# Reading a Nanobody Interface, Round by Round

The target is the N-terminal domain-containing protein of the transposase family IS111A/IS1328/IS1533, from a termite gut metagenome. The sequence used here may be one domain of a longer protein.

Target sequence: MKKIIMGMDVSKQSVDVCVIFGDDILLEKQISNTISCIESFLQSFLKKHSFSVSDVLVCAEYTGKYTYPLCPSCRKVGVDLWLEPLRY

The binder is a nanobody, a single antibody domain that makes contact mostly through three loops, CDR1 to CDR3.

Starting binder sequence: QVQLQESGGGLVQPGGSLRLSCAASGSSFSRAIVGWYRQAPGKQREPVAISSSGDTAYYAEPVKGRFTISRDNAQNKVYLQMNSLKPEDTAVYYCWLNNYDLGIESWGQGTQVTVSS

Predicted starting complex, target first:
Amino acid sequence: MKKIIMGMDVSKQSVDVCVIFGDDILLEKQISNTISCIESFLQSFLKKHSFSVSDVLVCAEYTGKYTYPLCPSCRKVGVDLWLEPLRY
Amino acid sequence: QVQLQESGGGLVQPGGSLRLSCAASGSSFSRAIVGWYRQAPGKQREPVAISSSGDTAYYAEPVKGRFTISRDNAQNKVYLQMNSLKPEDTAVYYCWLNNYDLGIESWGQGTQVTVSS
């Protein structure tokens, strides 16, 4: 159902983004781990390709406070977020 | 260098059909996302349909159910079947290719589609 999968590898100061369309990488980018930078990336990506927010799923591992900017950013933009529980 | 050449545009009545073709030279489609964008006069270029190297296709809302993208990787061609055409579909249609692994993004010269009553 989701056509666009955005894998996000979240660190203290940065997020590594890999965007997949079908089986192909559409882009990879490193952005700052802030609400404004994540929102700006999502908004500019959606605008460039005119994807509906309903076509996008953001995926990341839950890593506690470092993932806190991701939720409000995705909520503001309206994309679905899946936080995978960290396995130790 | 990748060159993209569109063909198949023209004048058609509302409700009619056209099939656009795009041929690539200088690169293989096998690992590329390919598709179609369009631009009406005085408007921004907008996506119409894109296809992954596999079977995944995405369609912009205004064309869902009416347009079908397909590709022939062996011949390095991508097609856009446009059915139930409306005056709002009038635009220049551009072929687009993005191969992330090779760092290539390329655009065709465009082909005019005019839908008039």
């Amino acid at each position: 159902m989701k056509k666009i999968i955005m894998g996000m590898d979240v660190s203290k100061q940065s997020v590594d983004v890999c965007v997949i369309f079908g089986d192909d990488i559409l882009l990879e980018k490193q952005i700052s781990n802030t609400i404004s930078c994540i929102e700006s990336f999502l908004q500019s990506f959606l605008k460039k390709h005119s994807f509906s927010v309903s076509d996008v799923l953001v995926c990341a591992e839950y890593t506690g406070k470092y993932t806190y900017p991701l939720c409000p950013s995705c909520r503001k933009v309206g994309v679905d977020l899946w936080l995978e529980p960290l396995r130790y | 260098q990748v060159q993209l050449q569109e063909s198949g545009g023209g004048l058609v009545q509302p409700g009619g059909s056209l099939r656009l073709s795009c041929a690539a030279s200088g690169s293989s489609f096998s690992r590329a996302i390919v598709g179609w964008y369009r631009q009406a006069p005085g408007k921004q270029r907008e996506p119409v349909a894109i296809s992954s190297s596999g079977d995944t296709a995405y369609y912009a809302e205004p064309v869902k159910g009416r347009f079908t993208i397909s590709r022939d990787n062996a011949q390095n061609k991508v097609y856009l079947q446009m059915n139930s055409l409306k005056p709002e579909d009038t635009a220049v249609y551009y072929c687009w290719l993005n191969n992330y692994d090779l760092g290539i993004e390329s655009w065709g010269q465009g082909t005019q589609v005019t839908v008039s009553s």

Residues are numbered sequentially along each chain. The site on the target centers on a strand, Phe21 to Glu28, which mixes greasy residues (Phe21, Ile25, Leu26, Leu27) with acidic ones (Asp23, Asp24, Glu28). Around it lie Lys3 and the stretch from Lys48 to Asp55. In the starting binder, CDR2 covers Phe21 and its neighbors, Ile33 of CDR1 sits over the middle, and CDR3 runs along the strand toward Glu28.

Nothing here was tested in the lab: structures and binding effects alike are computed predictions. Each round changes the current lead, beginning with the starting binder, and a variant replaces the lead only if it is predicted to bind better.

## 1. I33Q/Y58F

Would the I33Q/Y58F variant bind the target less well than the current lead? Yes, far less well, by prediction, so the lead stays. In the lead, Ile33 (CDR1) rests against target Phe21, Asp24 and Leu26. Tyr58 (CDR2) touches Lys3, Phe21, Phe51 and Asp55, and its side chain hydrogen-bonds to Asp55 and to the backbone of Ser50 and Ser52. With both mutations, neither residue can be placed reliably. Phenylalanine has no hydroxyl, so those hydrogen bonds cannot form, which probably contributes; glutamine's share is unknown.

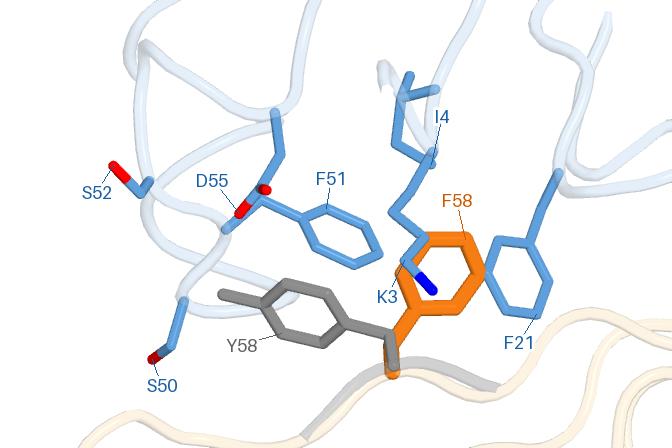
Close-up of Y58F laid onto the earlier design's pose, with the old side chain gray, the new one orange and target residues, including Phe21, Phe51 and Asp55, blue. Only one of the repeated predictions is pictured each time, with dashes for its possible hydrogen bonds; the description keeps to bonds found in a majority of the models.

## 2. A32R/I33W/S52D/Y100N

Is A32R/I33W/S52D/Y100N something to regret ordering, binding-wise? Probably; predicted binding gets much worse, and the lead is unchanged. Ala32 (CDR1) only grazes target Asp24, while Ser52 (CDR2) touches Phe21. Tyr100 (CDR3) lies along Ile25, Leu27 and Glu28 and hydrogen-bonds to Glu28. None of the four new residues settles into a trustworthy position. One likely factor is that S52D brings a negative charge to a site already rich in acids, but four mutations at once leave the blame unassigned.

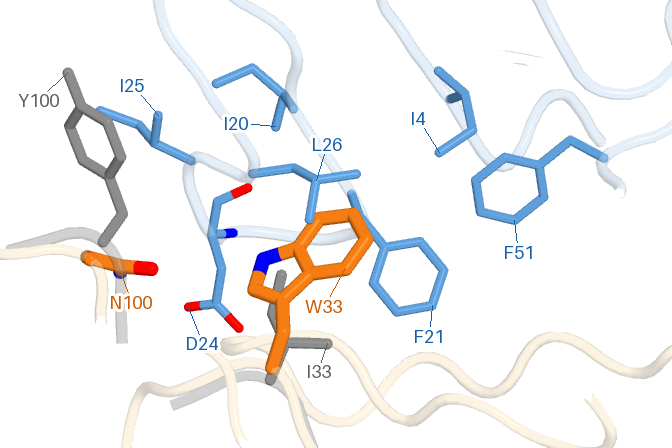
Close-up of I33W and Y100N laid onto the earlier design's pose, near target Phe21, Asp24, Ile25 and Leu26.

## 3. S53V/Y100F

Does S53V/Y100F strengthen the binding of the binder to the target? No, it is predicted to get far weaker, and the lead holds. Ser53 (CDR2) makes two kinds of hydrogen bond to target Asp24, one from its backbone and one from its side chain. Tyr100 bonds to Glu28. Valine and phenylalanine both lack a hydroxyl, so both side-chain bonds become impossible, a plausible reason why the modelled contacts are no longer dependable.

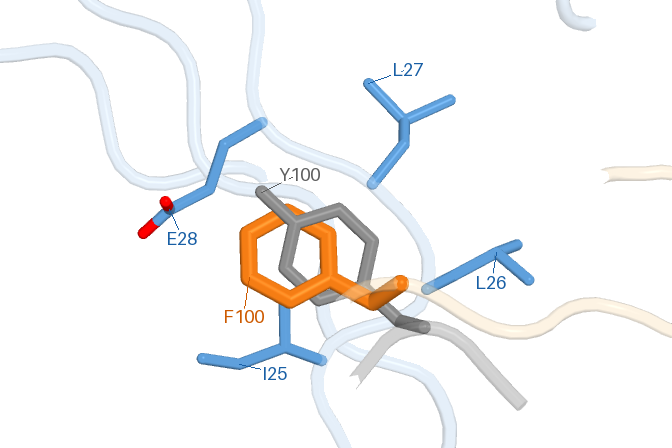
Close-up of Y100F, with target Ile25, Leu26, Leu27 and Glu28.

## 4. S52T/S53A/Y100L/E105P

Should S52T/S53A/Y100L/E105P go into the affinity-maturation round? No; it seems to undermine binding badly, as modelled, and the lead stays. Ser53 and Tyr100 again lose the side chains that bond to target Asp24 and Glu28. Glu105, late in CDR3, lightly touches Lys48, its opposite in charge, and proline cannot keep that charge. The interface is left without a clear arrangement, probably in part because so much polar contact goes at once.

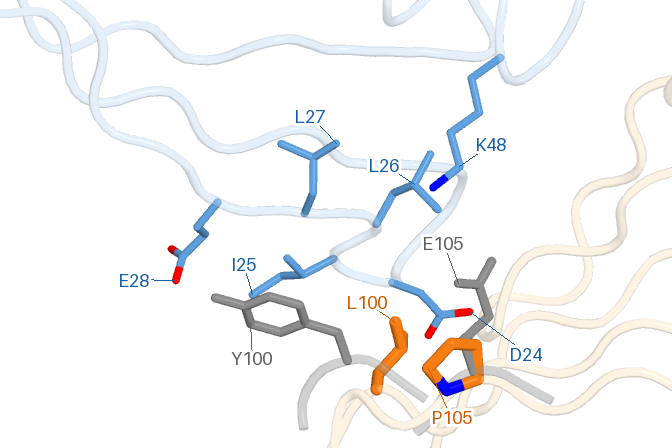
Close-up of Y100L and E105P laid onto the earlier design's pose, with target Ile25, Leu27, Glu28 and Lys48.

## 5. I33L/T56G

Would the I33L/T56G variant bind the target less well than the current lead? Yes, far less well, the prediction says, and the lead is kept. Thr56 (CDR2) sits against target Phe21 and Gly22, and glycine has no side chain to do the same. Leucine is as greasy as isoleucine and differs mainly in shape, so hydrophobicity alone does not explain the result. Neither new residue has a well-defined place.

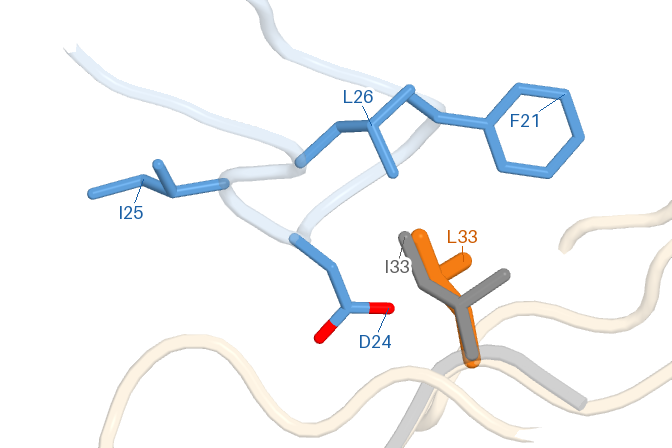
Close-up of I33L, with target Phe21, Asp24, Ile25 and Leu26.

## 6. R31T/E105Y

Is R31T/E105Y something to regret ordering, binding-wise? Probably; binding is predicted to be much worse, and the lead does not change. Both original residues make only slight contact: Arg31 (CDR1) with target Asp24, and Glu105 with Lys48. Yet each is opposite in charge to its neighbor, and both charges vanish here. Losing that attraction may explain the uncertain pose, though the light contacts alone would not suggest so large a drop.

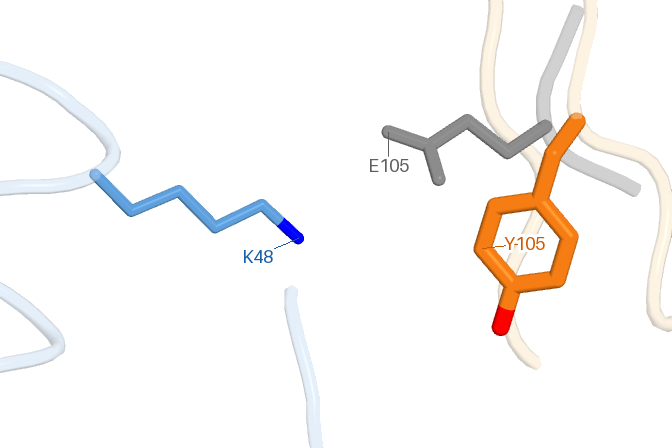
Close-up of E105Y laid onto the earlier design's pose, near target Lys48.

## 7. S53F/Y58F/W96K/Y100R

Does S53F/Y58F/W96K/Y100R strengthen the binding of the binder to the target? No, binding gets far weaker in the prediction, and the lead remains. Trp96 (CDR3) covers target Leu26 in the lead, and lysine swaps that broad aromatic surface for a charged chain. Ser53 and Tyr58 lose their hydroxyls as well. Arginine at 100 is opposite in charge to Glu28, but that does not rescue the set. No new contact can be read with confidence, and the four effects cannot be separated.

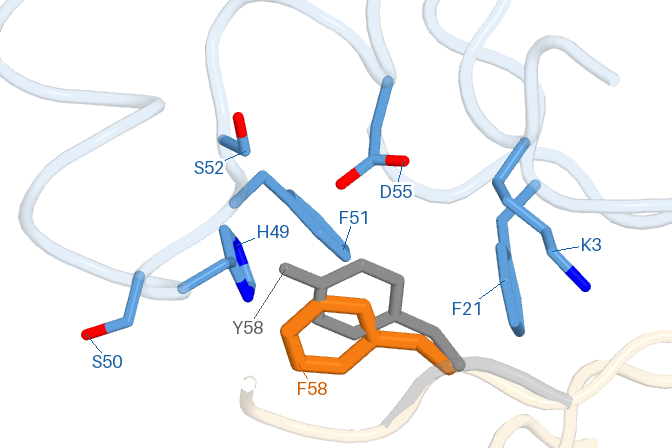
Close-up of Y58F laid onto the earlier design's pose, with target Lys3, Phe21, Phe51 and Asp55.

## 8. E105I

Should E105I go into the affinity-maturation round? No; on its own it seems to undermine binding severely, according to the model, so the lead stays. This is a single mutation, so the effect belongs to position 105. Glu105 merely brushes target Lys48, but isoleucine carries no charge to attract that lysine, and the modelled interface becomes unreliable. The lost charge is the likeliest reason, even if the size of the drop is surprising.

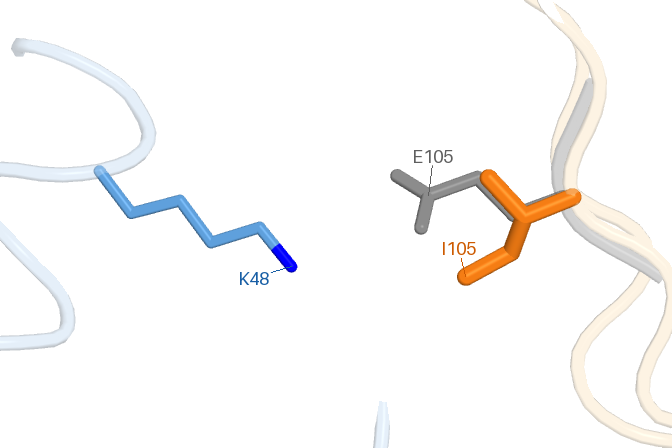
Close-up of E105I laid onto the earlier design's pose, near target Lys48.

## 9. I50T/N98P

Would the I50T/N98P variant bind the target less well than the current lead? No, about as well, by prediction, so it is not carried forward. Ile50 (CDR2) touches target Phe21 and Phe51; the smaller threonine keeps only Phe21. In CDR3, Pro98 now rests on Leu26, which Asn98 only grazed. Elsewhere, Tyr37 and Asn99 gain hydrogen bonds to the backbone of Lys48 and Ile25, while Tyr100 lets go of Ile25 and Leu27, and Tyr58 no longer packs against Asp55. The gains and losses seem to offset each other.

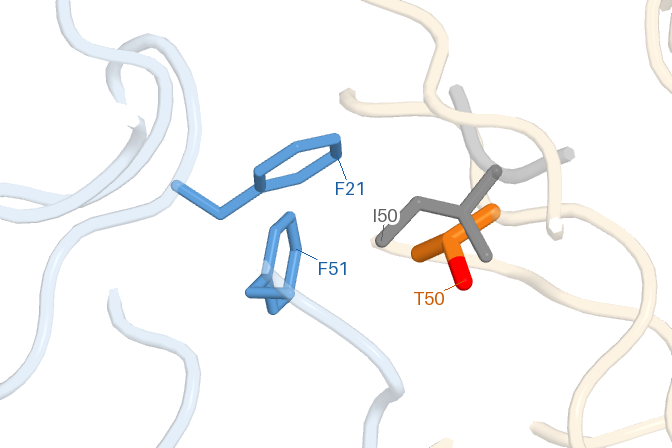
Close-up of I50T, with target Phe21 and Phe51.

## 10. I33W/S53T

Is I33W/S53T something to regret ordering, binding-wise? Probably; predicted binding falls sharply, and the lead stands. Threonine keeps a hydroxyl at 53, so loss of that group cannot be the reason here. Tryptophan is much bulkier than the isoleucine that sits against target Phe21, Asp24 and Leu26, and may not fit. With no dependable pose, that remains a guess.

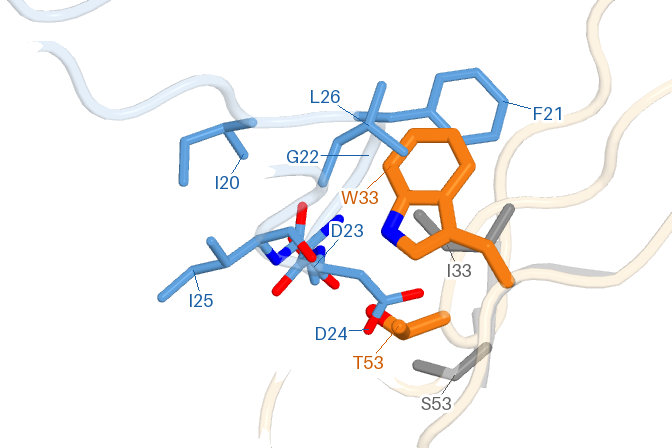
Close-up of I33W and S53T laid onto the earlier design's pose, with target Phe21, Asp23, Asp24 and Leu26.

## 11. I50W/Y100H

Does I50W/Y100H strengthen the binding of the binder to the target? Yes, it is predicted to bind better, and this variant becomes the current lead. Trp50 keeps target Phe21 and Phe51 and adds Leu26 and His49, as its larger aromatic surface would allow. His100 keeps its predecessor's contacts with Ile25, Leu27 and Glu28, including the hydrogen bond to Glu28. The backbone of Gly54 gains a bond to Asp23, while Tyr58 loses its contact with Asp55. The broader reach of Trp50 is a likely source of the gain, but the two mutations were not tried apart.

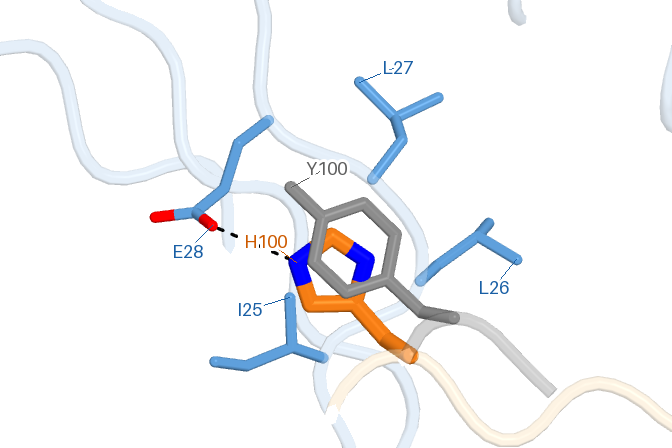
Close-up of Y100H, with target Ile25, Leu26, Leu27 and Glu28.

## 12. S51P/S53R

Should S51P/S53R go into the affinity-maturation round? No; it seems to undermine binding heavily, as computed, and the lead from round 11 stays. Ser51 (CDR2) only skims target Phe21, whereas Ser53 holds Asp24 by backbone and side chain. Arginine is opposite in charge to Asp24, yet no stable contact is predicted. Proline is rigid and may disturb the loop, so the fault could lie with either mutation.

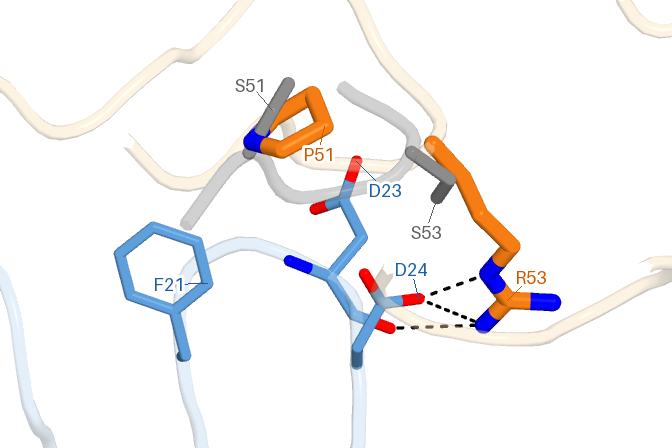
Close-up of S53R and S51P, with target Phe21, Asp23 and Asp24.

## 13. S52F/G54E

Would the S52F/G54E variant bind the target less well than the current lead? Yes, far less well, the model suggests, and the lead is unchanged. Gly54 (CDR2) bonds to target Asp23 through its backbone. Glutamate places a negative charge beside that negative residue, and repulsion is a reasonable explanation for the lost pose. The bulky phenylalanine at 52 may contribute too.

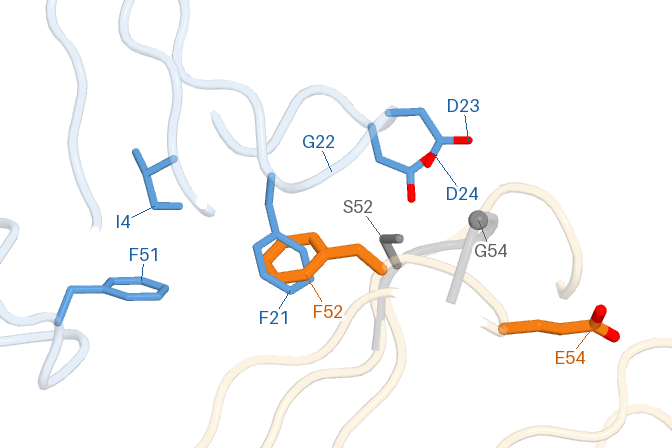
Close-up of S52F and G54E laid onto the earlier design's pose, with target Phe21, Asp23, Asp24 and Phe51.

## 14. Y58H

Is Y58H something to regret ordering, binding-wise? No, it is predicted to improve binding by a large margin, and it becomes the current lead. In the previous lead, Tyr58 touches target Phe21 and Phe51 but makes no listed hydrogen bond. His58 keeps both aromatic neighbors and adds side-chain bonds to the backbone of His49 and Ser50. Being both aromatic and polar probably suits it to this spot, and as a single mutation it earns the credit alone.

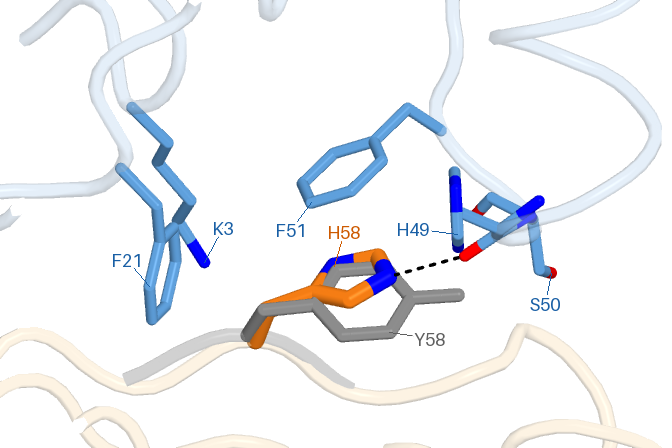
Close-up of Y58H, with target Phe21, His49, Ser50 and Phe51.

## 15. D101N

Does D101N strengthen the binding of the binder to the target? No, binding is predicted to stay about the same, so the lead is kept. Residue 101 (CDR3) skims target Ile25 before and after. His100 picks up a contact with Leu26, with no clear benefit. Removing a charge matters little here, presumably because the residue has so little contact with the target.

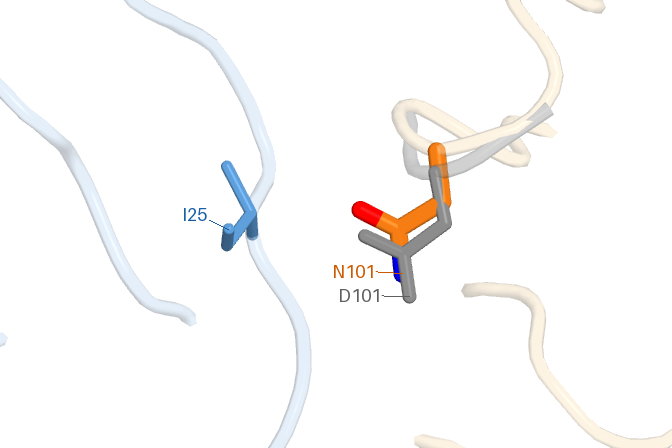
Close-up of D101N, near target Ile25.

## 16. S52L/S53G/T56F/H58F

Should S52L/S53G/T56F/H58F go into the affinity-maturation round? No; it seems to undermine binding drastically, by prediction, and the lead holds. All four sit in CDR2. In the lead, Ser52 bonds to target Asp23, Ser53 to Asp24, and His58 to the backbone of His49 and Ser50, while Thr56 touches Lys3, Phe21 and Gly22. The replacements offer no side-chain hydrogen bonds at all, a probable cause of the ill-defined interface.

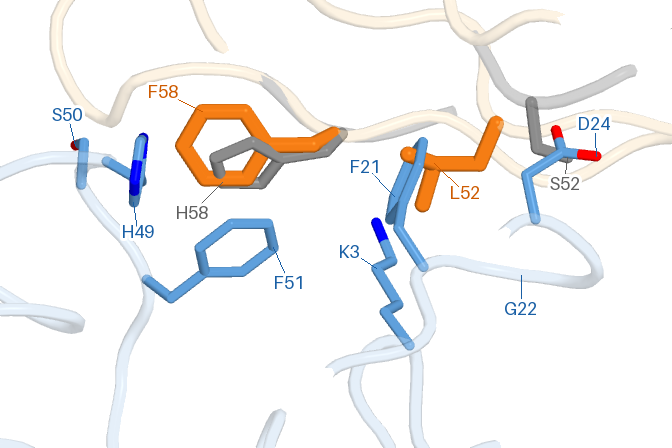
Close-up of H58F and S52L laid onto the earlier design's pose, with target Phe21, Asp24, His49, Ser50 and Phe51.

## 17. W50I/D55G/H58Y/H100Y

Would the W50I/D55G/H58Y/H100Y variant bind the target less well than the current lead? Yes, far less well, as modelled, and the lead stays. This time the contacts are legible. Ile50 loses target Leu26 and His49. Tyr58 gives up the bonds to the backbone of His49 and Ser50 but regains Lys3 and Asp55, with a hydrogen bond to Asp55. Tyr100 matches His100, and residue 55 has no steady contact either way. The smaller side chain at 50 and the lost bonds at 58 may both matter, but the contacts only partly explain so large a fall.

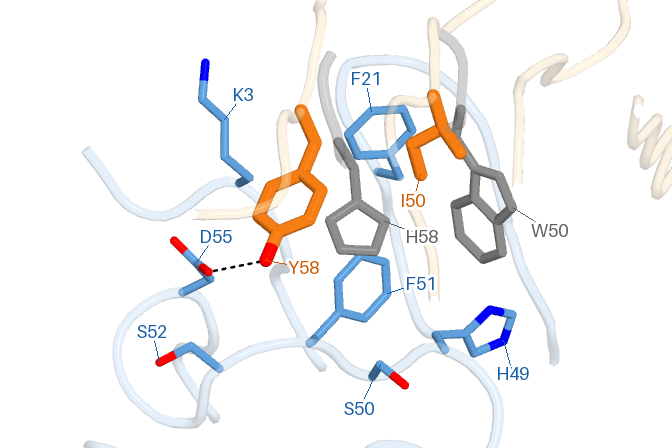
Close-up of H58Y and W50I, with target Phe21, His49, Phe51 and Asp55.

## 18. A32S/S52G/G54T/D55G

Is A32S/S52G/G54T/D55G something to regret ordering, binding-wise? No, it is predicted to improve binding, and the variant becomes the current lead. Gly52 gives up its predecessor's bond to target Asp23 and its packing on Phe21. Thr54 takes over at Asp23, packing there and bonding through its side chain instead of the backbone. Ser32 loses a faint touch on Asp24, Gly55 has no steady contact, and His100 gains Leu26. Threonine's uncharged hydroxyl is a sensible partner for an acid, but the mutations were not separated.

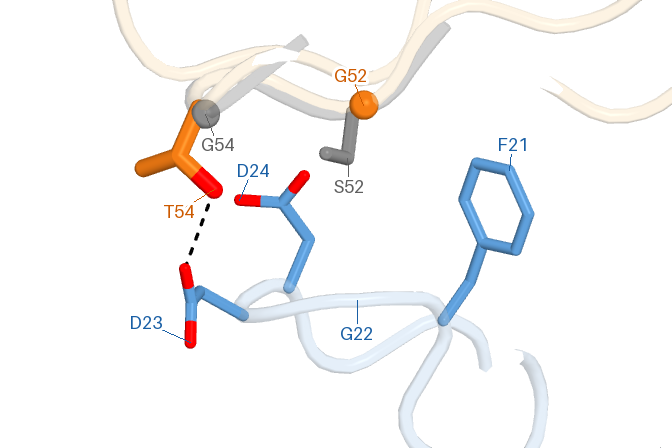
Close-up of S52G and G54T, with target Phe21, Gly22, Asp23 and Asp24.

## 19. G52H/T56S

Does G52H/T56S strengthen the binding of the binder to the target? No, binding is predicted to become far weaker, and the lead from round 18 remains. Gly52 barely meets target Phe21 and Asp24, and histidine is far larger, so crowding is possible. Serine at 56 keeps the hydroxyl but is smaller than the threonine that touches Lys3, Phe21 and Gly22. Neither position is modelled confidently, and either could be responsible.

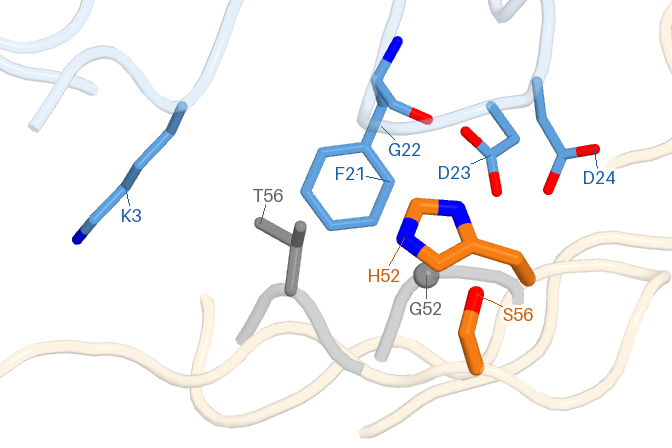
Close-up of G52H and T56S, with target Lys3, Phe21, Asp23 and Asp24.

## The design that comes out ahead

The best design overall is the round 18 variant, predicted to bind far better than the starting binder. It carries I50W, Y100H, Y58H, A32S, S52G, G54T and D55G.

Final binder sequence: QVQLQESGGGLVQPGGSLRLSCAASGSSFSRSIVGWYRQAPGKQREPVAWSGSTGTAHYAEPVKGRFTISRDNAQNKVYLQMNSLKPEDTAVYYCWLNNHDLGIESWGQGTQVTVSS

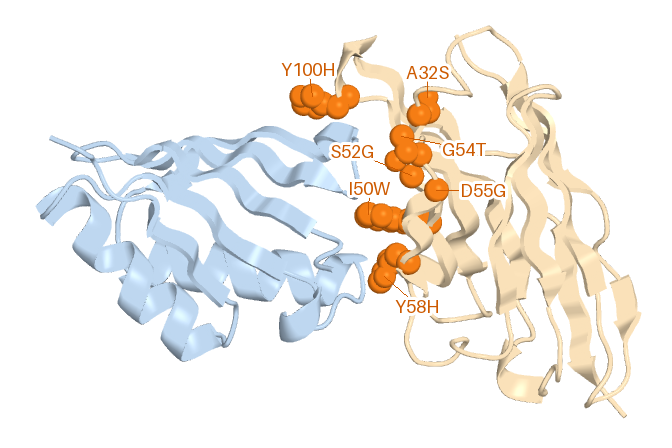
The whole final complex, with the target pale blue, the binder pale orange and the side chains that differ from the start shown as orange spheres.

## What this target wants from a binder

The predictions favor a CDR2 that is aromatic where it meets Phe21 and Phe51 and polar where it meets the acids. Position 58 gives the clearest lesson: histidine wins on its own, and phenylalanine fails in all three sets that include it. At 50, a broad tryptophan looks best, though it was never tested alone.

Position 53 favors serine, which bonds to Asp24; all six replacements fail, always alongside other mutations. Even threonine fails, so a hydroxyl is not enough. Position 54 seems to suit a small or uncharged polar residue beside Asp23, and glutamate looks risky. At 52, glycine appears in the best design, while larger or acidic residues appear only in losing sets. Threonine is the safe choice at 56.

In CDR1, keep isoleucine at 33, since glutamine, leucine and tryptophan all sit in failed sets. In CDR3, position 100 favors a side chain that can both lie along the strand and bond to Glu28: histidine or tyrosine. Keep Glu105 near Lys48, because losing it is costly even as a single mutation. Position 101 tolerates change.

Above all, avoid adding negative charge near Asp23 and Asp24, and avoid trading away several polar contacts at once. Where mutations came together, treat these lessons as leads to test one at a time.